# Tuning a nanobody against acylphosphatase

The starting design was a 118-residue nanobody that sat against an acidic, largely helical face of its target, an acylphosphatase.

Target sequence: MWVGGVEDWREKGQNCGMVAKRISYRGKVQGVGFRYSVRQIAEGFTISGHATNQPDGTVEVFLQGDREEVEGMEKEIGVSHLAGFIREANGKEVESVPGLKGFQIQ

Starting nanobody: QVQLQESGGGLVQAGGSLRLSCTTSGFSISTYVSSWFRQAPGEEREFVGRISRAGSFTRYADSVKGRFTISRDNAKNTFYLQMNSLKTEDTAVYYCAAANFLRGKEYWGQGTQVTVSS

Folding the sequences together gives this model.
């Protein structure tokens, strides 16, 4: 659900077309505020998901929402200030998670 | 102090174009999501469009898709709404807004009137 203590100024989501994508980011992505920055970027999108530090030094980002929003957010991460930290990004469409809300750092 | 100021509103003939600007001061818009809304008399305020922080993503209400374009110039602390092929039903007060929801900050302009005559 998209609601906050502020006006709902995102377009209300459509029920059809929900997709999920898991993206593995490699580079100087841990210990630099990467997950926090991804969460901030998510504020501009109608997206549920999370960003997780992995033991191998990567960050896994899970994005779920309307396809246009998911693809748009993936692009935004890559053209943001985070681009300088990313050496490699490998994404794959995966099964969606019913009932997932918000964007969490794990 | 933080301010958002719309400009560019006015009277325009149907089929015409108008460009609205939203200039911000007291903060950098580069960390804010930016949106345009509108409200016609007797109606609820309605979403017009949104532009992401880096400007690489835009989303529009179906009623304006293909006719309106949002852009931003973070160096000038300004974002825009280009309105083409205007219709009388586009008549409304247009508001710009900027938000950083994680920091609990949301700012709104005072509104600018757009009137489309047939």
């Amino acid at each position: 659900m998209w609601v906050g203590g502020v006006e709902d100024w995102r377009e209300k989501g459509q029920n059809c077309g929900m997709v999920a994508k898991r993206i593995s980011y490699r580079g100087k992505v841990q210990g630099v505020g990467f997950r926090y920055s991804v969460r901030q970027i998510a504020e501009g999108f109608t997206i549920s998901g999370h960003a997780t530090n992995q033991p191998d030094g990567t960050v896994e980002v899970f994005l779920q929402g309307d396809r246009e929003e998911v693809e748009g957010m993936e692009k935004e991460i890559g053209v943001s200030h985070l681009a300088g930290f990313i050496r490699e990004a490998n994404g794959k469409e995966v099964e969606s998670v019913p009932g997932l809300k918000g964007f969490q750092i794990q | 102090q933080v301010q958002l100021q719309e400009s560019g509103g006015g009277l325009v003939q149907a089929g015409g174009s108008l460009r609205l600007s939203c200039t911000t001061s007291g903060f950098s818009i580069s960390t804010y999501v930016s949106s345009w809304f509108r409200q016609a008399p007797g109606e609820e305020r309605e979403f017009v469009g949104r532009i992401s922080r880096a400007g690489s993503f835009t989303r529009y209400a179906d009623s304006v898709k293909g006719r309106f374009t949002i852009s931003r110039d973070n160096a000038k602390n300004t974002f825009y709404l280009q309105m083409n092929s205007l219709k009388t039903e586009d008549t409304a007060v247009y508001y710009c807004a900027a938000a950083n929801f994680l920091r609990g900050k949301e700012y709104w302009g005072q509104g600018t009137q757009v009137t489309v005559s047939s």

Numbering is sequential along each chain, not by an antibody scheme. The binder's CDR2 hydrogen-bonded to target Glu76 and formed salt bridges with several other acidic residues. CDR3 gathered around target Glu43, while CDR1 and the framework leaned on target Trp9.

All structures and binding changes here were computed, not measured in the lab. Each mutant carried one substitution in the template, meaning the best binder so far, and only predicted improvements were carried forward.

## 1. Phe57Lys

Phe57 in CDR2 rested against target Phe45, Glu68, Glu69 and Gly72. If it became lysine, the prediction ran, the binder would bind far worse. No reliable pose emerged. Despite the acidic neighbours, a positive charge apparently could not replace the ring's broad packing surface.

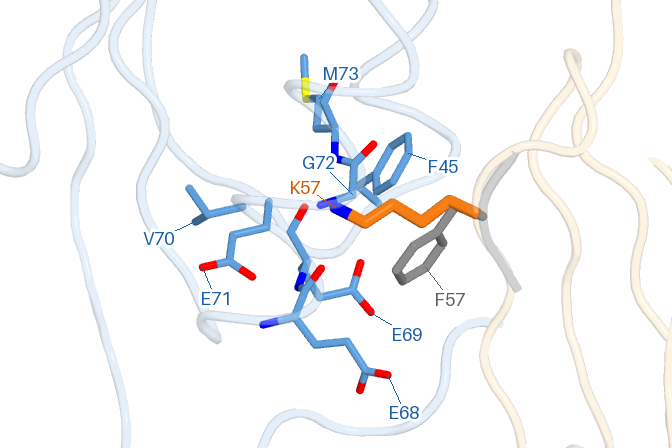
Phe57Lys laid onto the template's pose, with the old side chain gray, the new one orange, and target residues including Phe45, Glu68, Glu69 and Gly72 blue. Here and below, any dashes link polar atoms that lie close in one sampled model; the text follows the consensus of the predictions, so the two can differ.

## 2. Gly55Ala

Gly55 in CDR2 only grazed target Glu76. Adding a methyl group through Gly55Ala left predicted binding about as it was. Alanine made the same marginal contact, so the methyl probably had little to pack against.

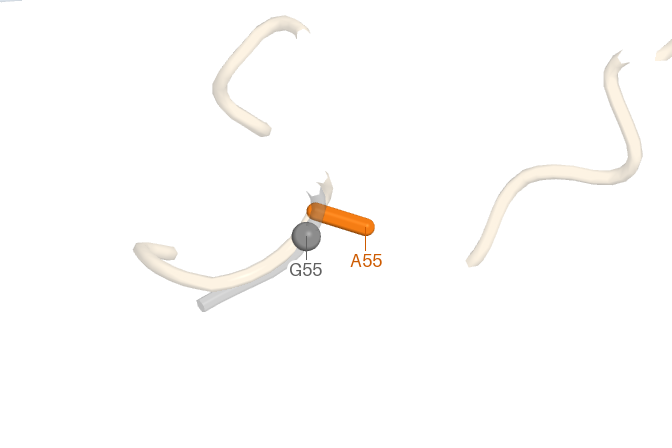
Gly55Ala, with no target residue close enough to be drawn.

## 3. Ser56Arg

Ser56 in CDR2 hydrogen-bonded to target Glu76 through both backbone and side chain. Under Ser56Arg, predicted affinity fell sharply. The binder could not be placed with confidence. Arginine often pairs well with glutamate, but it was probably too long for a site where a short hydroxyl already reached.

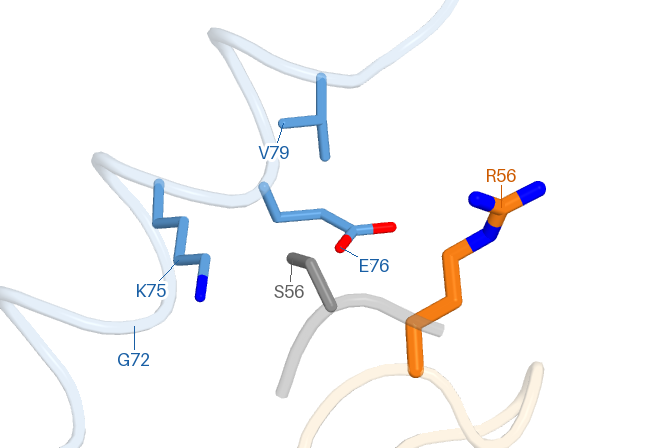
Ser56Arg beside target Gly72, Lys75, Glu76 and Val79.

## 4. Arg50Lys

Arg50 in CDR2 touched target Arg10, hydrogen-bonded to the backbone of target Gly44 and formed a salt bridge with target Glu69. In the Arg50Lys mutant, modelled binding was about as strong as in the template. Lysine lost the Arg10 contact but kept both polar interactions, which likely made it an adequate stand-in.

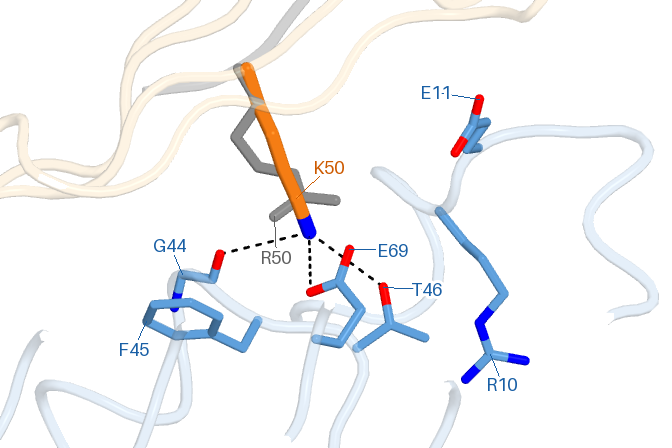
Arg50Lys near target Arg10, Gly44 and Glu69.

## 5. Phe101Asn

Phe101 in CDR3 lay against target Val6, Trp9, Arg10 and Glu43, and its backbone hydrogen-bonded to that glutamate. If asparagine took its place, the binder was expected to bind about equally well. The packing vanished but the backbone bond survived, suggesting that the ring was dispensable in this template.

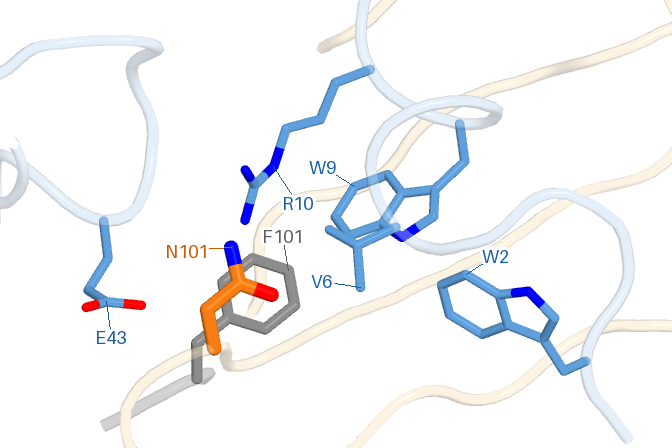
Phe101Asn with target Val6, Trp9, Arg10 and Glu43.

## 6. Arg50His

This substitution put a shorter, mostly neutral ring where the binder's arginine reached target Gly44 and Glu69. Arg50His greatly weakened predicted binding. There was no dependable pose to inspect, but the rigid ring may have fitted badly where flexible lysine had been accepted.

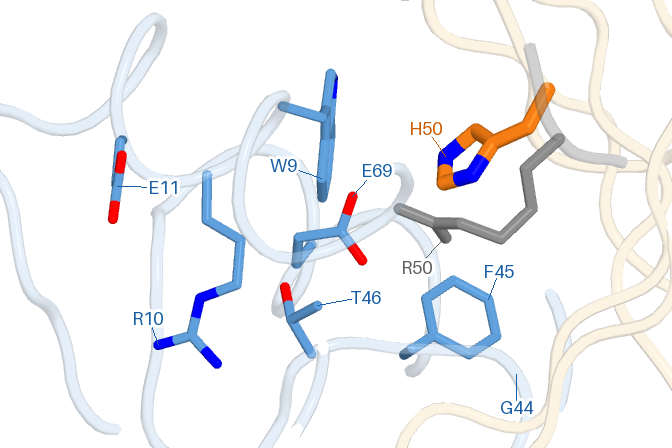
Arg50His near target Trp9, Gly44 and Glu69.

## 7. Ser56Asp

Here a carboxylate replaced the binder hydroxyl that bonded to target Glu76. Under Ser56Asp, computed affinity moved downward. The pose shifted, and Asp56 instead hydrogen-bonded to target Tyr36 and touched target Gln40, while binder Val33 and Ser35 lost target Trp9. Repulsion from Glu76 plausibly drove the move. Together with the arginine result, this pointed to a need for a small, neutral hydrogen-bond donor.

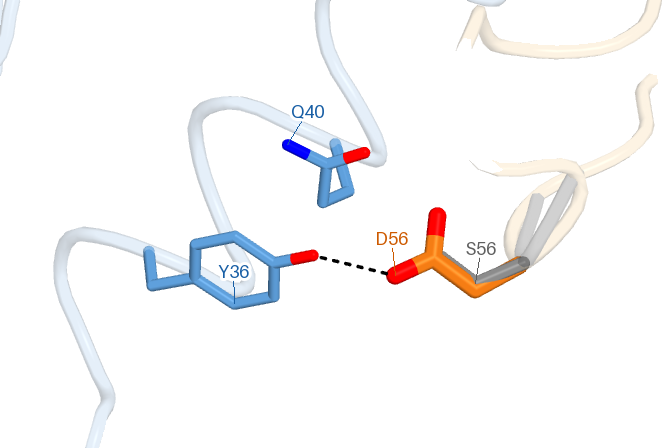
Ser56Asp with target Tyr36 and Gln40, the old binder laid onto the new pose.

## 8. Arg50Leu

Leucine removed the binder's charged group that bonded to target Gly44 and Glu69. In the Arg50Leu mutant, predicted binding roughly matched the template's. Leu50 merely brushed target Trp9 and Gly44, and binder Arg59 traded its salt bridges to target Asp66 and Glu68 for a hydrogen bond to target Thr46. The charge at position 50 thus seemed optional, perhaps because neighbouring contacts could adjust.

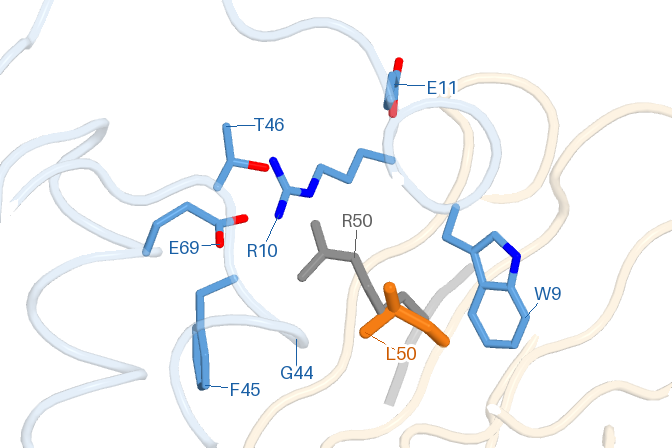
Arg50Leu beside target Trp9, Gly44, Thr46 and Glu69.

## 9. Arg50Tyr

Tyrosine brought a large aromatic ring to the binder position facing target Arg10, Gly44 and Glu69. If this substitution was made, the binder was predicted to bind far worse. No convincing pose was found. As with histidine, shape seemed a likelier cause than lost charge, since leucine had been tolerated.

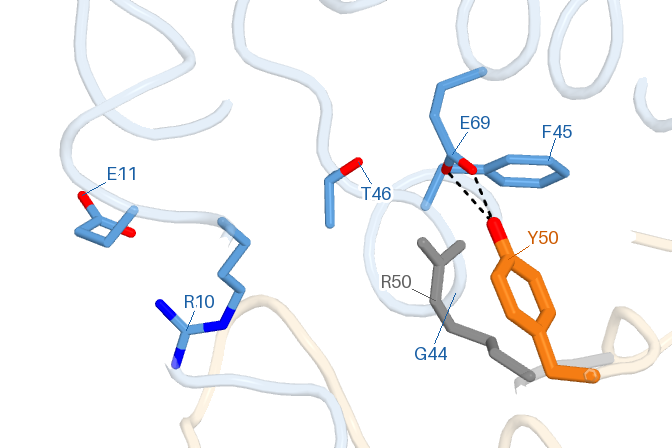
Arg50Tyr near target Arg10, Gly44 and Glu69.

## 10. Ser35His

Ser35 in CDR1 sat against target Trp9. The bulkier Ser35His left modelled binding essentially unchanged. The pose shifted, bringing binder His35, Phe37 and Trp108 onto target Val6, while binder Val33 let go of target Trp9. The gains and losses presumably offset each other.

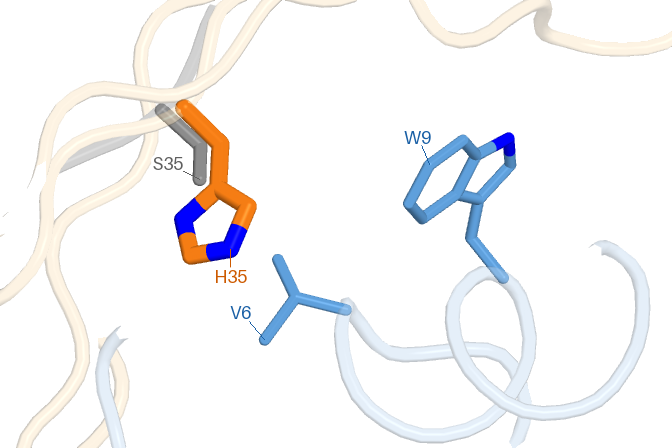
Ser35His with target Val6 and Trp9.

## 11. Ser34Tyr

Ser34 in CDR1 made only glancing contact with target Trp9. Under Ser34Tyr, predicted affinity hardly moved. Tyrosine found no consistent partner on the target, so this side chain probably pointed away from the interface.

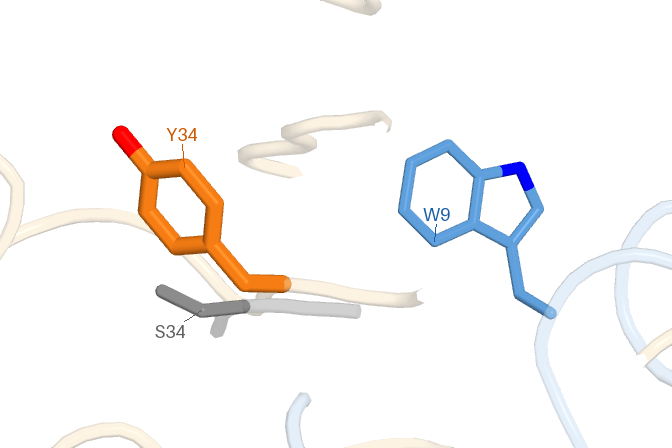
Ser34Tyr near target Trp9.

## 12. Arg50Asp

This substitution reversed the charge of the binder arginine paired with target Glu69. In the Arg50Asp mutant, computed binding was far weaker than in the template. The pose was too uncertain to read, but repulsion from Glu69 would explain why an acid fared so much worse than neutral leucine.

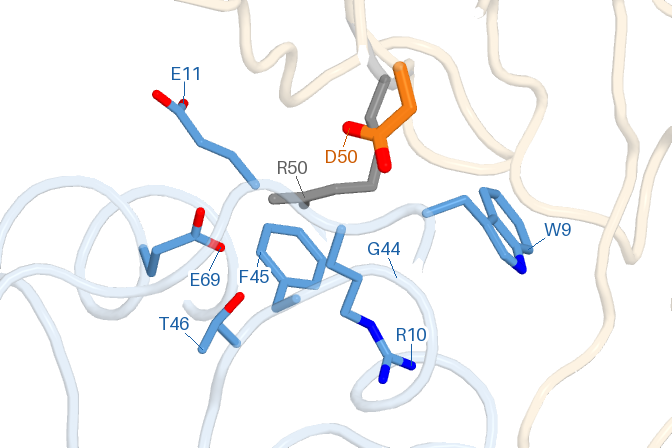
Arg50Asp laid onto the template's pose, near target Glu11, Gly44 and Glu69.

## 13. Ala54Leu

Ala54 in CDR2 touched target Glu76 and hydrogen-bonded to it through the backbone. If it became leucine, the binder was expected to bind better, and this mutant became the template. Leu54 kept both interactions and also reached target Ser80. Covering more of the helix end likely outweighed losses elsewhere, including the salt bridge between binder Arg53 and target Glu43.

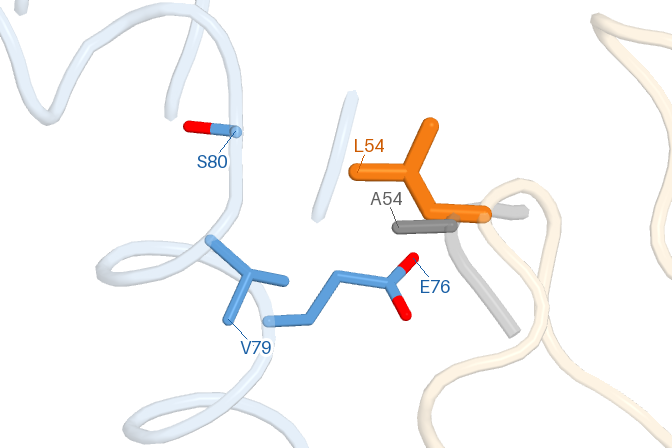
Ala54Leu beside target Glu76, Val79 and Ser80.

## 14. Asn100Arg

Asn100 in CDR3 scarcely reached target Glu43. The longer, positively charged side chain of Asn100Arg strengthened predicted binding and joined Ala54Leu in the template. Arg100 packed against that glutamate, while binder Arg50 and Arg59 gained packing with target Trp9 and Glu68, respectively. Both reach and charge may have helped, although Arg100 showed no salt bridge.

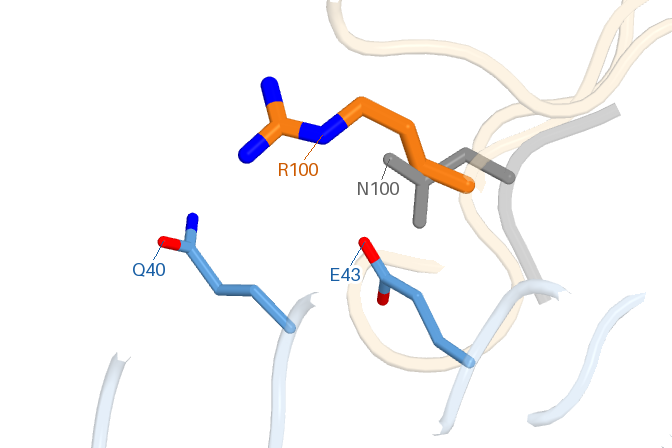
Asn100Arg with target Gln40 and Glu43.

## 15. Val33Pro

Val33 in CDR1 contacted target Trp9 and Gly44. Under Val33Pro, modelled affinity stayed about level. Proline kept only Gly44, and several other binder residues also left Trp9 as new contacts formed with target Gly5 and Val6. The target's N-terminal stretch seemed to offer interchangeable contacts.

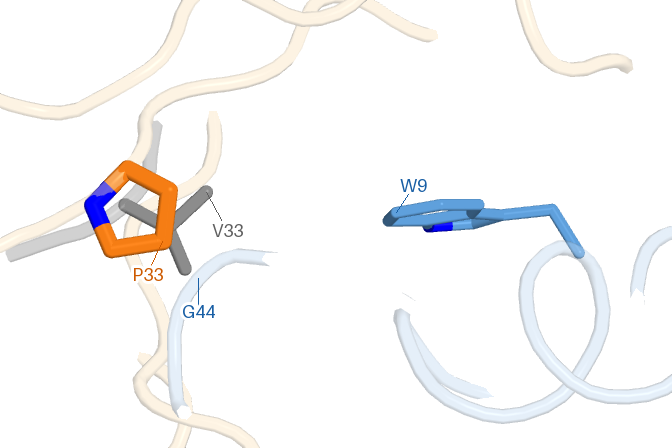
Val33Pro near target Trp9 and Gly44.

## 16. Arg59Glu

Arg59 in CDR2 formed salt bridges with target Asp66, Glu68 and Glu69. In the Arg59Glu mutant, predicted binding was much weaker than in the template. No trustworthy pose remained, most likely because attraction to this acidic cluster had turned into repulsion.

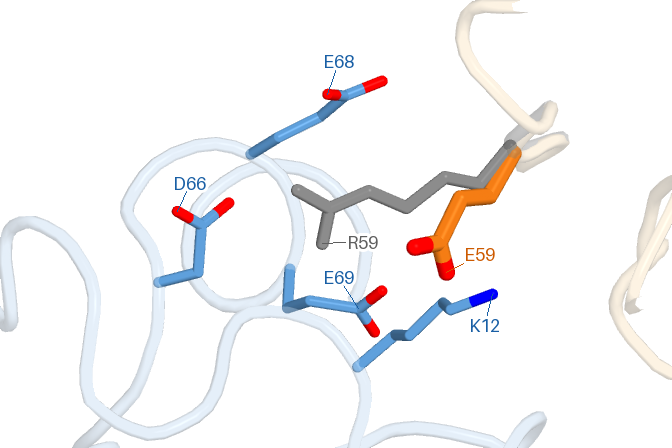
Arg59Glu laid onto the template's pose, with target Lys12, Asp66, Glu68 and Glu69.

## 17. Arg53Met

By now, Arg53 in CDR2 held only a hydrogen bond to the backbone of target Gln40. If methionine replaced it, the binder was predicted to bind better, so Arg53Met entered the template. Met53 nestled against target Ile41 and Glu43, and its backbone bonded to target Glu76. Binder Phe101 also gained a backbone bond to target Glu43. A flexible nonpolar chain probably suited this spot better than an arginine that had lost its salt bridge.

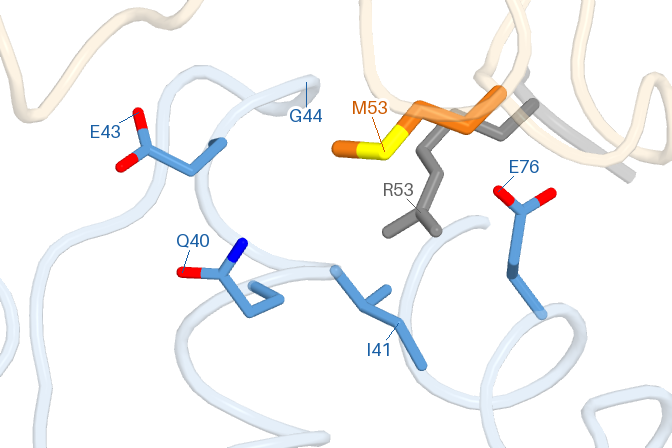
Arg53Met among target Gln40, Ile41, Glu43 and Glu76.

## 18. Ala99Val

Ala99 in CDR3 lightly touched target Glu43. Introducing a branched side chain with Ala99Val weakened predicted binding, so alanine stayed. Valine made no lasting target contact, and binder Ser56 lost its backbone bond to target Glu76. The extra bulk may have disturbed how the loops sat, but the local contacts did not explain the result.

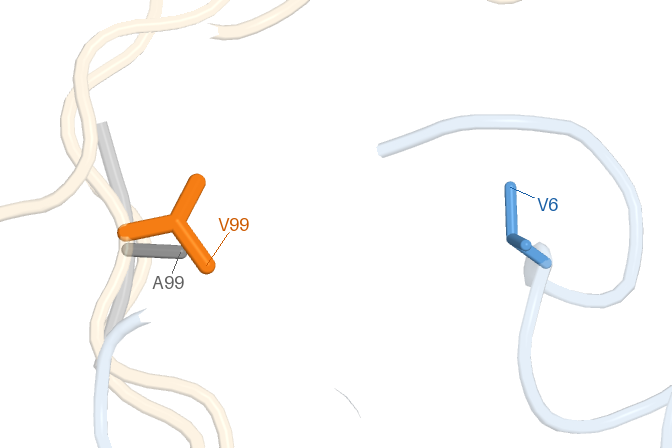
Ala99Val near target Val6.

## The resulting design

The best design was Arg53Met + Ala54Leu + Asn100Arg. It was predicted to bind far better than the start, with a confidently modelled interface.

Final nanobody: QVQLQESGGGLVQAGGSLRLSCTTSGFSISTYVSSWFRQAPGEEREFVGRISMLGSFTRYADSVKGRFTISRDNAKNTFYLQMNSLKTEDTAVYYCAAARFLRGKEYWGQGTQVTVSS

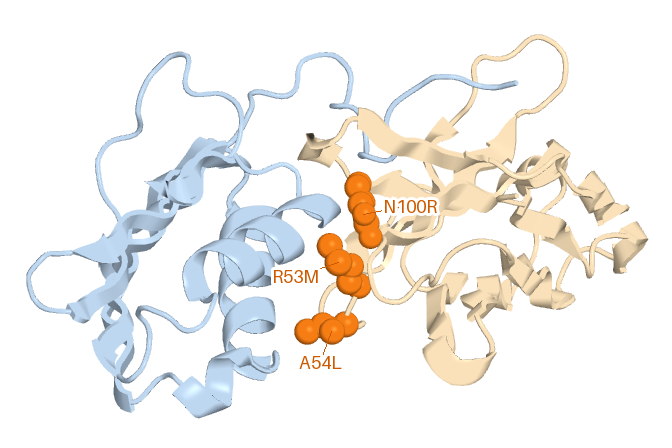
The whole final complex, with the target pale blue, the binder pale orange and the substituted side chains as orange spheres.

## What this target wants

The predictions favored an interface carried by CDR2, with binder residues 52, 53, 54 and 56 hydrogen-bonding to target Glu76. They preferred a small neutral donor at 56, an aromatic ring at 57 against target Phe45, and a positive charge at 59 facing target Asp66, Glu68 and Glu69. Acidic as the site was, it also rewarded nonpolar packing, with binder Met53 against target Ile41 and binder Leu54 against target Val79 and Ser80.

The other anchor was target Glu43, which in the final model met binder Arg100, the backbone of binder residues 101 to 103, and a salt bridge from binder Arg103. The substitutions tried at binder positions 33, 34, 35, 55 and 101 made little predicted difference, and position 50 accepted arginine, lysine or leucine.

On the binder, the predictions argued against acids at 50, 56 or 59, histidine or tyrosine at 50, and valine at 99. They also disfavored arginine at 56 and lysine at 57, so a nearby target glutamate was not reason enough to add a positive charge.